# Substitutions in a minibinder against an Actinoplanes DUF4279 domain-containing protein

The target was a DUF4279 domain-containing protein from Actinoplanes.

Target sequence: MTEDSPPAYIEAGCEQRAYLYVQRDYDPAGSPPYSAADEEQLAFDPQAVTELVGLTPTHAWRRGDVSHGGKRPPKRHSTWSYEPSDYTETFDTESVVTALLDEIEPYGEGLARARTQLGMRAGIMVVIWMRAGRYPDGEITTATVVISYRADTLQRLARLGLALVHDQYLELPDDLDDAGKG

Starting binder sequence: MINNGIKVITRKKLKKLEEYIEALENDEELDEEEKEELESLIDELMEMGAKDILEDVLSVAKKI

Structure prediction before any mutation:
């Protein structure tokens, strides 16, 4: 709409993605940053998770792993996650979750083994970016997500032993950050 | 700024963060003002609990 001219109107939008995570079933006593002892309790071998679950993760590293030839600090936390898709432009949160469930549901017995044999817990993280719009007169528009799930989707999550977590962001236009158009 | 559990950020701040991360990935040096701004942006995102999204950001910005 405004590729070659200044935008007179910014349309509100939303993009969402979801990933499966597996982590230690451990709750540190305080807030981040955690003690070294708590971080050691959170540590795990992601390869052991892969072997039990049977699903190749998209992101996996162990606490202390070094990347880029040692130029970055060692990883602070062990990570195991499976994120088969990038962001989808949608306000339909359930569709993003069910697409992921369709992919991971065959691995339910493996997820149960990770829980019982390695002391792990698992869940789905949904990352939601809502983008505010703006009318030509400067009025801000918002379109927030109504997050809803059918009962059968919730039953699928429960049968798989999965938590469900939403990480929600609202991106505001620049001129709200610079009062008076600075 | 946190509003009812939704983490709010302006497009300007988000674009600045992306620019700084790309610069650091390309081995470009940030000046002192830019380093302070990046550190402030990271602190803000960490306080609002954006940890899962910031994993790569923190690895790039280890000593800025």
């Amino acid at each position: 709409m405004t590729e070659d001219s200044p935008p007179a109107y910014i349309e509100a939008g939303c993009e969402q993605r979801a990933y499966l995570y597996v982590q230690r079933d451990y709750d540190p006593a305080g807030s981040p940053p955690y003690s070294a002892a708590d971080e050691e309790q959170l540590a795990f071998d992601p390869q052991a998770v892969t072997e039990l679950v049977g699903l190749t993760p998209t992101h996996a590293w162990r606490r202390g792993d070094v990347s880029h030839g040692g130029k970055r600090p060692p990883k602070r936390h062990s990570t195991w996650s499976y994120e088969p898709s990038d962001y989808t432009e949608t306000f339909d949160t359930e569709s993003v979750v069910t697409a992921l469930l369709d992919e991971i549901e065959p691995y339910g017995e493996g997820l149960a083994r990770a829980r019982t044999q390695l002391g792990m817990r698992a869940g789905i993280m949904v990352v939601i970016w809502m983008r505010a719009g703006r009318y030509p007169d400067g009025e801000i528009t918002t379109a927030t997500v109504v997050i809803s799930y059918r009962a059968d989707t919730l039953q699928r999550l429960a049968r798989l032993g999965l938590a469900l977590v939403h990480d929600q962001y609202l991106e505001l236009p620049d001129d709200l950050d610079d009062a008076g158009k600075g | 700024m946190i509003n009812n559990g939704i983490k709010v950020i302006t497009r300007k701040k988000l674009k600045k963060l992306e620019e700084y991360i790309e610069a650091l990935e390309n081995d470009e040096e940030l000046d002192e003002e830019e380093k302070e701004e990046l550190e402030s942006l990271i602190d803000e995102l960490m306080e609002m609990g954006a940890k899962d999204i910031l994993e790569d950001v923190l690895s790039v910005a280890k000593k800025i």

All structures and effects on binding described here were predicted computationally rather than measured.

## Round 1: K7Y and R11K

Together, K7Y and R11K were predicted to impair binding. Binder Lys7 had paired its strand backbone with target Gln168 and Leu170 and formed a salt bridge with Asp167. Binder Arg11, in the first helix, had bridged to target Glu171. Tyrosine removed one charge and lysine kept the other, but the variant had no reliable pose to show which mattered.

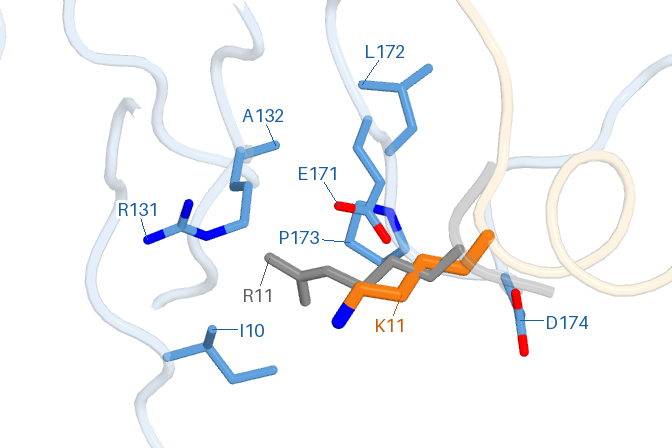
R11K near target Glu171, Leu172 and Asp174, with the old side chain gray, the new one orange and target residues blue. Dashes in these pictures mark polar contacts in a single prediction; the text goes by what most predictions agree on, which may be fewer bonds.

## Round 2: K7M and E25Q

K7M with E25Q was also expected to hurt, and again no pose could be trusted. Binder Glu25 had only grazed target Arg72, so the likelier cause was methionine, which has roughly lysine's reach but no charge for target Asp167.

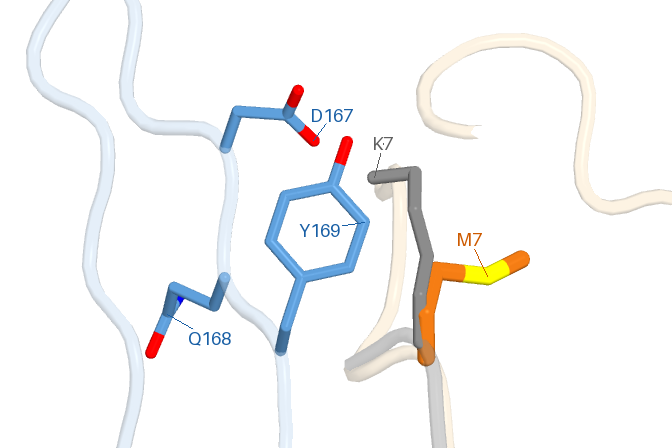
K7M beside target Asp167, Gln168 and Tyr169.

## Round 3: T10S and S59T

T10S and S59T left predicted binding about the same and were not kept. At the end of the binder's strand, Ser10 lacked threonine's hydrogen bond to target Asp177. In the third helix, Thr59 leaned on target Arg72 instead of hydrogen-bonding to it. Binder Asp52 gained a backbone hydrogen bond to target Asp167, possibly offsetting these losses.

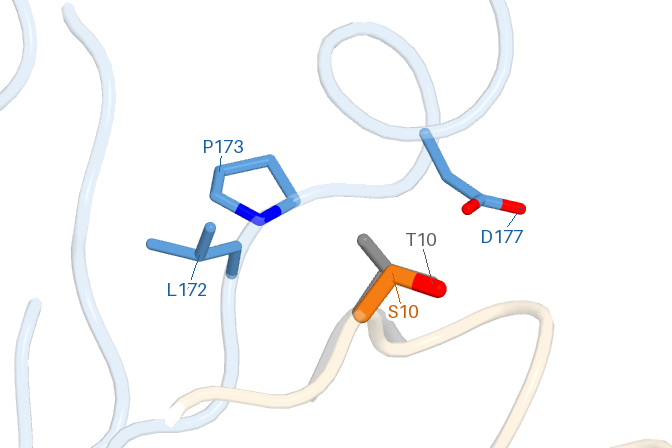
T10S near target Leu172, Pro173 and Asp177.

## Round 4: E37D and E39K

No real change in binding was predicted for E37D with E39K, and both were dropped. Neither position in the binder's second helix made steady target contact before or after, which probably explains why even a charge reversal was tolerated.

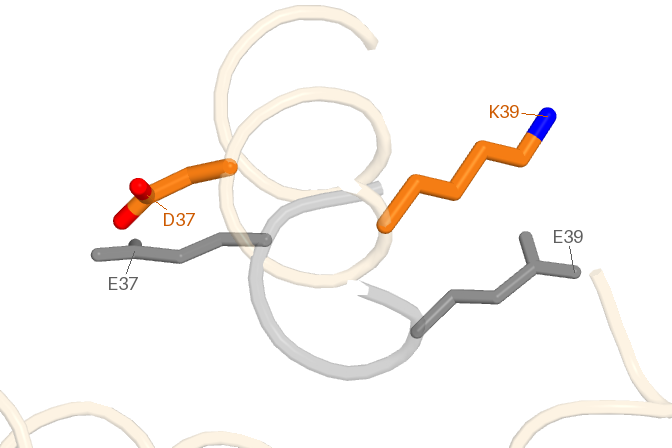
E37D and E39K, with no target residue close enough to draw.

## Round 5: R11E, L14N, A50L and I53V

The combination of R11E, L14N, A50L and I53V was expected to hurt. Glu11 put a negative charge where the binder had faced target Glu171. The other substitutions altered binder side chains that had rested on target Trp129 (Leu14), Tyr169 (Ala50) or both (Ile53). With the pose uncertain, the causes could not be separated.

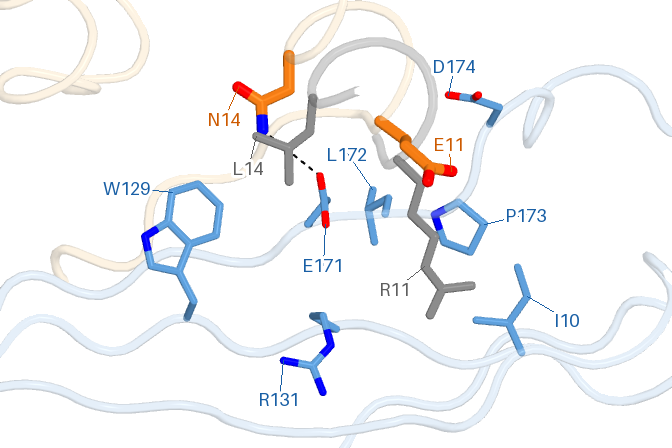
R11E and L14N near target Trp129, Glu171 and Asp174.

## Round 6: T10L and L14V

T10L plus L14V made little predicted difference, so the starting design remained the current lead. Binder Leu10 gave up the bond to target Asp177 and only brushed Leu172 through Asp174. Binder Val14 no longer packed against target Glu171 but still met Trp129, suggesting that a smaller hydrophobic residue sufficed. Backbone hydrogen bonds also appeared from binder Glu25 to target Arg72 and binder Asp52 to target Asp167.

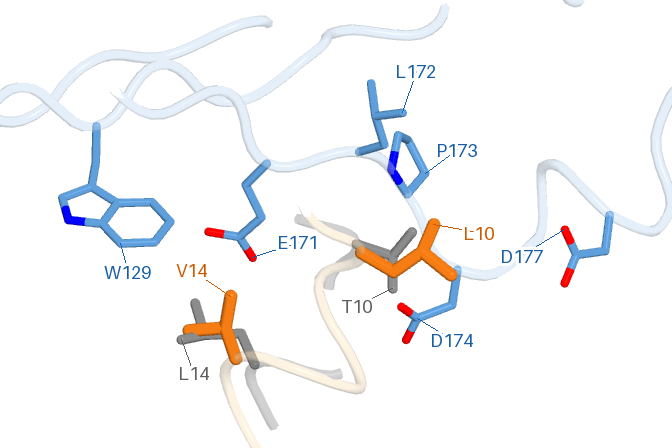
T10L and L14V near target Trp129, Glu171, Leu172 and Asp177.

## Round 7: E25P and A61V

E25P and A61V were predicted to improve binding greatly, and this variant became the current lead. In the binder's terminal loop, Val61 made a backbone hydrogen bond to target Arg76, where alanine had no steady contact. Binder Pro25 only skimmed target Lys71 and Arg72.

Valine may have favored a loop conformation that presented the backbone, but neither substitution was tested alone. The bond from binder Asp52 to target Asp167 also formed, though it had already appeared in neutral rounds.

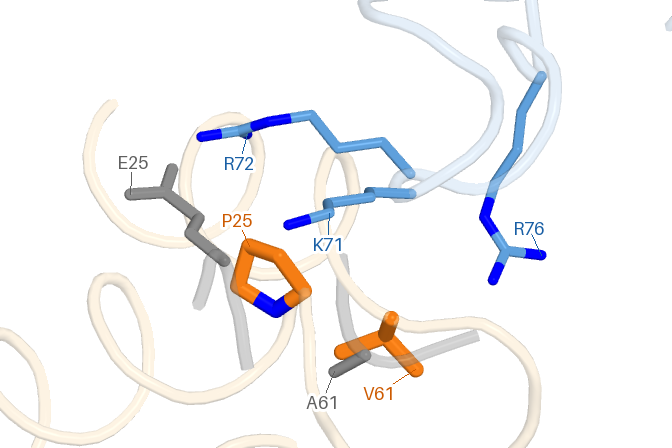
E25P and A61V near target Lys71, Arg72 and Arg76, with the old binder laid onto the new pose.

## Round 8: I6L, K7H, T10I and S59W

A large loss of binding was predicted for I6L, K7H, T10I and S59W, which left no dependable pose. Binder Ile6 had nestled against target Met130 and Gln168 through Leu170, whereas Thr10 and Ser59 made only glancing contacts in the current lead. Histidine, short and mostly neutral, was probably a poor partner for target Asp167, although leucine's different branching or tryptophan's bulk could also have contributed.

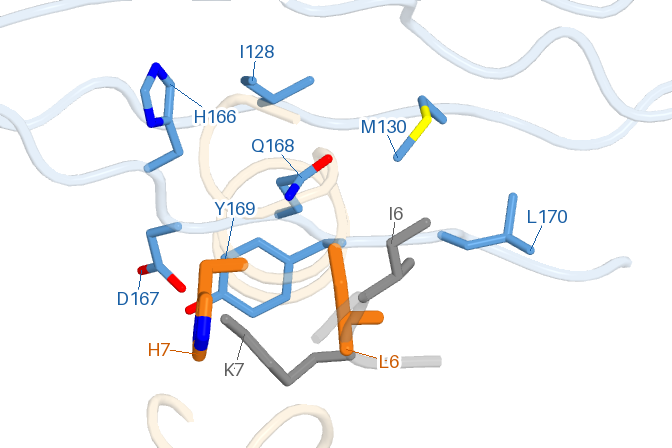
I6L and K7H near target Met130, Asp167 and Leu170, with the variant laid onto the earlier design's pose.

## Round 9: P25S and K51R

P25S with K51R was expected to help, and both were carried forward. Binder Ser25 touched the target as lightly as proline had. In the third helix, Arg51 kept lysine's backbone hydrogen bond to target Tyr169 and added packing against Met125, while binder Val60 settled onto target Arg72. Arginine's broader side chain, or removing a proline from a helix, could have contributed.

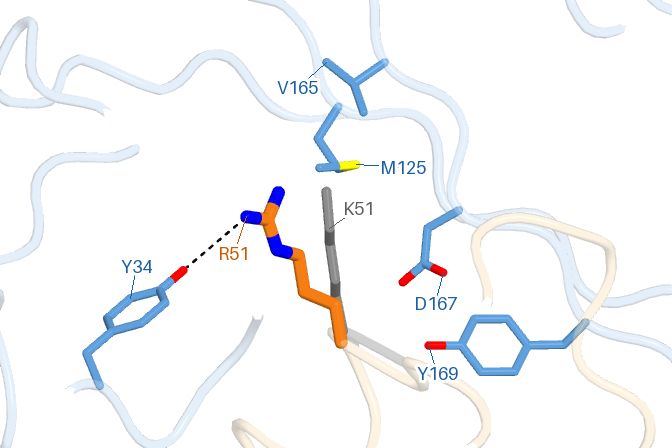
K51R near target Tyr34, Met125 and Tyr169.

## Round 10: D27N, D52N, I53V and E55R

D27N, D52N, I53V and E55R were together predicted to impair binding. Binder Asn27 still lay against target Lys71, but Asn52 traded aspartate's salt bridge with target Arg17 for hydrogen bonds to Tyr19 and Asp167. The shorter binder Val53 lost target Trp129. Binder Arg55, replacing a lightly engaged glutamate, bridged to target Glu83 but brought positive charge close to Arg17. The new polar contacts apparently did not make up for these costs.

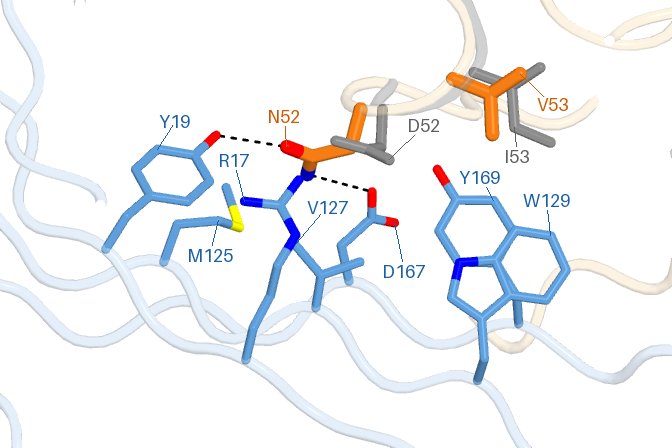
D52N and I53V near target Arg17, Tyr19, Trp129, Asp167 and Tyr169.

## Round 11: K15R, E19K, M46I and S59E

K15R, E19K, M46I and S59E were predicted to improve binding, and all entered the current lead. Binder Arg15, at a previously unengaged position, formed a salt bridge with target Asp174, and binder Glu59 formed one with target Lys75. Binder Ile46 kept methionine's packing on target Pro33, Lys19 made no steady contact, and Arg51 shifted from target Met125 to Pro32. The added charge pairs were the likeliest explanation, though neither was isolated.

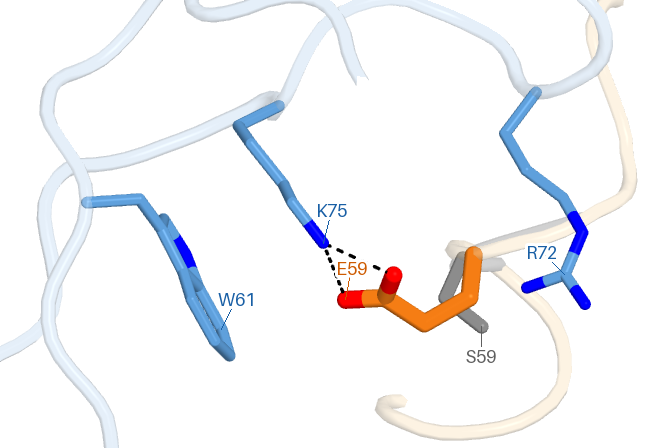
S59E near target Trp61, Arg72 and Lys75.

## Round 12: R11I and R15Q

The pair R11I and R15Q was expected to hurt. Binder Ile11 preserved backbone pairing with target Leu172 but could not bridge to Glu171, and binder Gln15 lost target Asp174. Although binder Lys12 picked up a salt bridge with target Asp178, this acidic stretch seemed to prefer the arginines.

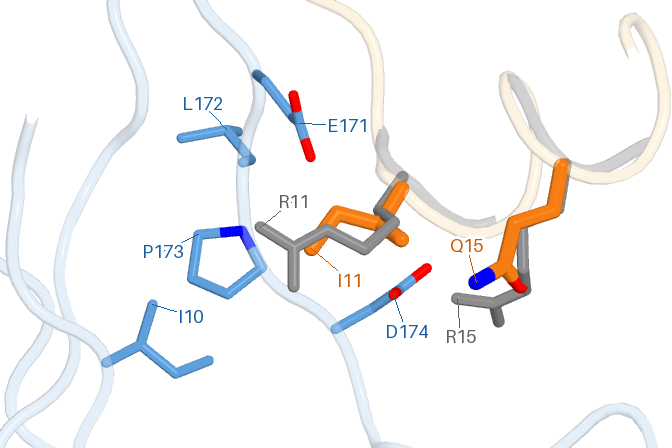
R11I and R15Q near target Glu171, Leu172 and Asp174.

## Round 13: V8L and T10F

Predicted binding was impaired by V8L with T10F. Binder Leu8 covered target Leu170 and Leu172 as valine had, and Phe10 packed on Leu172, so local contacts did not explain the result. Farther away, binder Arg51 and Leu54 lost target Pro32, and Arg51 lost its hydrogen bond to target Tyr34. The bulkier strand may have shifted the binder's seating.

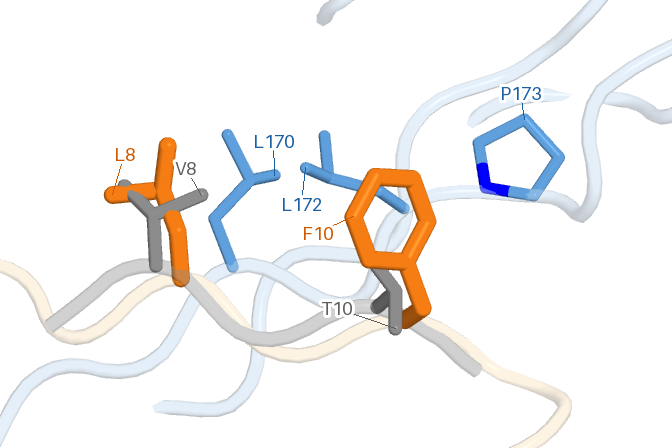
V8L and T10F beside target Leu170, Leu172 and Pro173.

## Round 14: R11Y and L14Q

R11Y and L14Q were expected to hurt. Binder Tyr11 reached target Ile10 and hydrogen-bonded to the Ala132 backbone, but gave up the Glu171 salt bridge. Polar Gln14 barely met target Trp129, where leucine had packed, and binder Arg15 lost target Asp174. The ring's new contacts apparently could not compensate.

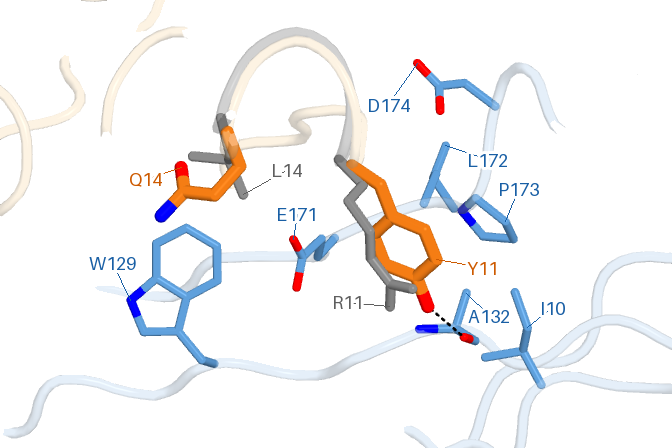
R11Y and L14Q near target Ile10, Trp129, Ala132 and Glu171.

## Round 15: I46D and V61I

I46D with V61I was predicted to impair binding severely. Binder Asp46, short and charged, abandoned the nonpolar ring of target Pro33. Binder Ile61 lost the backbone hydrogen bond to target Arg76 and only brushed Pro73. Binder Asp52, Leu54 and Glu55 also lost contacts with target Asp167, Pro32 and His77, respectively, suggesting that the whole third helix had loosened.

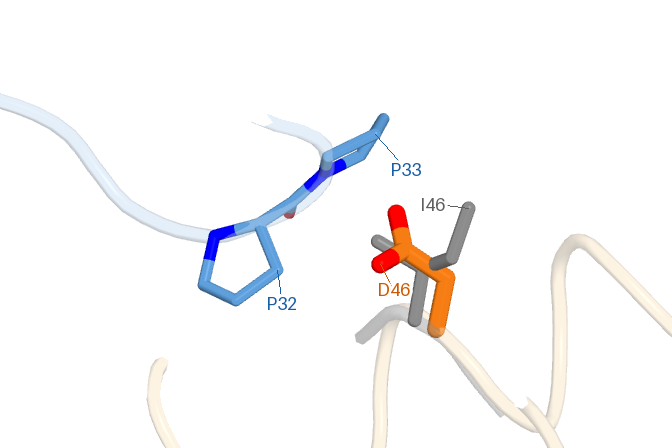
I46D near target Pro32 and Pro33.

## Round 16: S25K, A50S, D52S and I64R

S25K, A50S, D52S and I64R were expected to hurt substantially. Binder Lys25 and Arg64 lost the faint contacts their predecessors had made, while Ser50 added a hydrogen bond to target Tyr169. Binder Ser52 hydrogen-bonded to target Asp167 but gave up the Arg17 salt bridge and packing on Val127 and Tyr169. Neighboring Arg51 also lost target Pro32, Tyr34 and Tyr169. Position 52 was thus a plausible, but unisolated, cause.

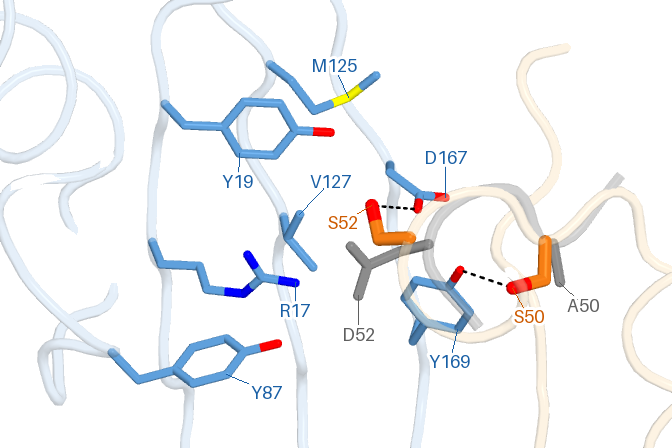
D52S and A50S near target Arg17, Val127, Asp167 and Tyr169.

## The final design

The best design came from round 11. It differed from the start by K15R, E19K, E25S, M46I, K51R, S59E and A61V, and was predicted to bind far better, with a confidently modelled interface.

Final sequence: MINNGIKVITRKKLRKLEKYIEALSNDEELDEEEKEELESLIDELIEMGARDILEDVLEVVKKI

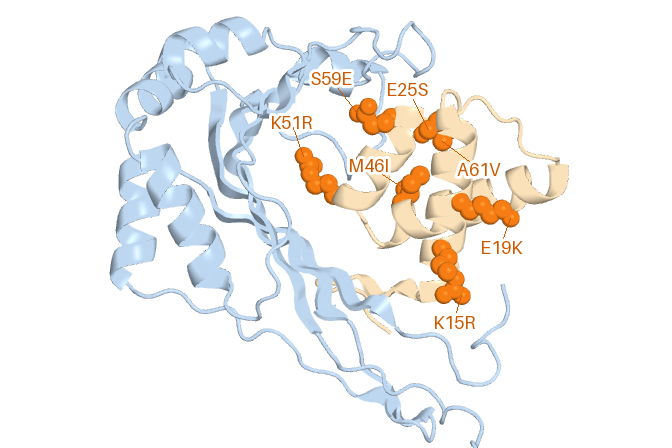
The whole final complex, with the target pale blue, the binder pale orange and side chains that differ from the start as orange spheres.

## What this target wants

The predictions favored a binder strand paired with target Gln168 through Leu172, with Ile6, Val8 and Ile9 as its hydrophobic residues. The target's acidic residues suited positive binder side chains: Lys7 for Asp167, Arg11 for Glu171 and Arg15 for Asp174. Target Trp129 and Tyr169 suited nonpolar packing from binder Ala50, Ile53 and leucine or valine at 14.

Elsewhere, the predictions favored binder Asp52 opposite target Arg17, despite nearby Asp167, and binder Glu59 opposite target Lys75. Binder Ile46, Arg51, Leu54 and Leu58 covered target Pro32 and Pro33, while Val61 offered its backbone to target Arg76.

Changes to avoid included replacing binder Lys7, Arg11 or Asp52, putting polar residues at 14 or 46, shortening Ile53, and enlarging Val8 or Val61. Each was tested only alongside other substitutions, so these preferences remain inferences.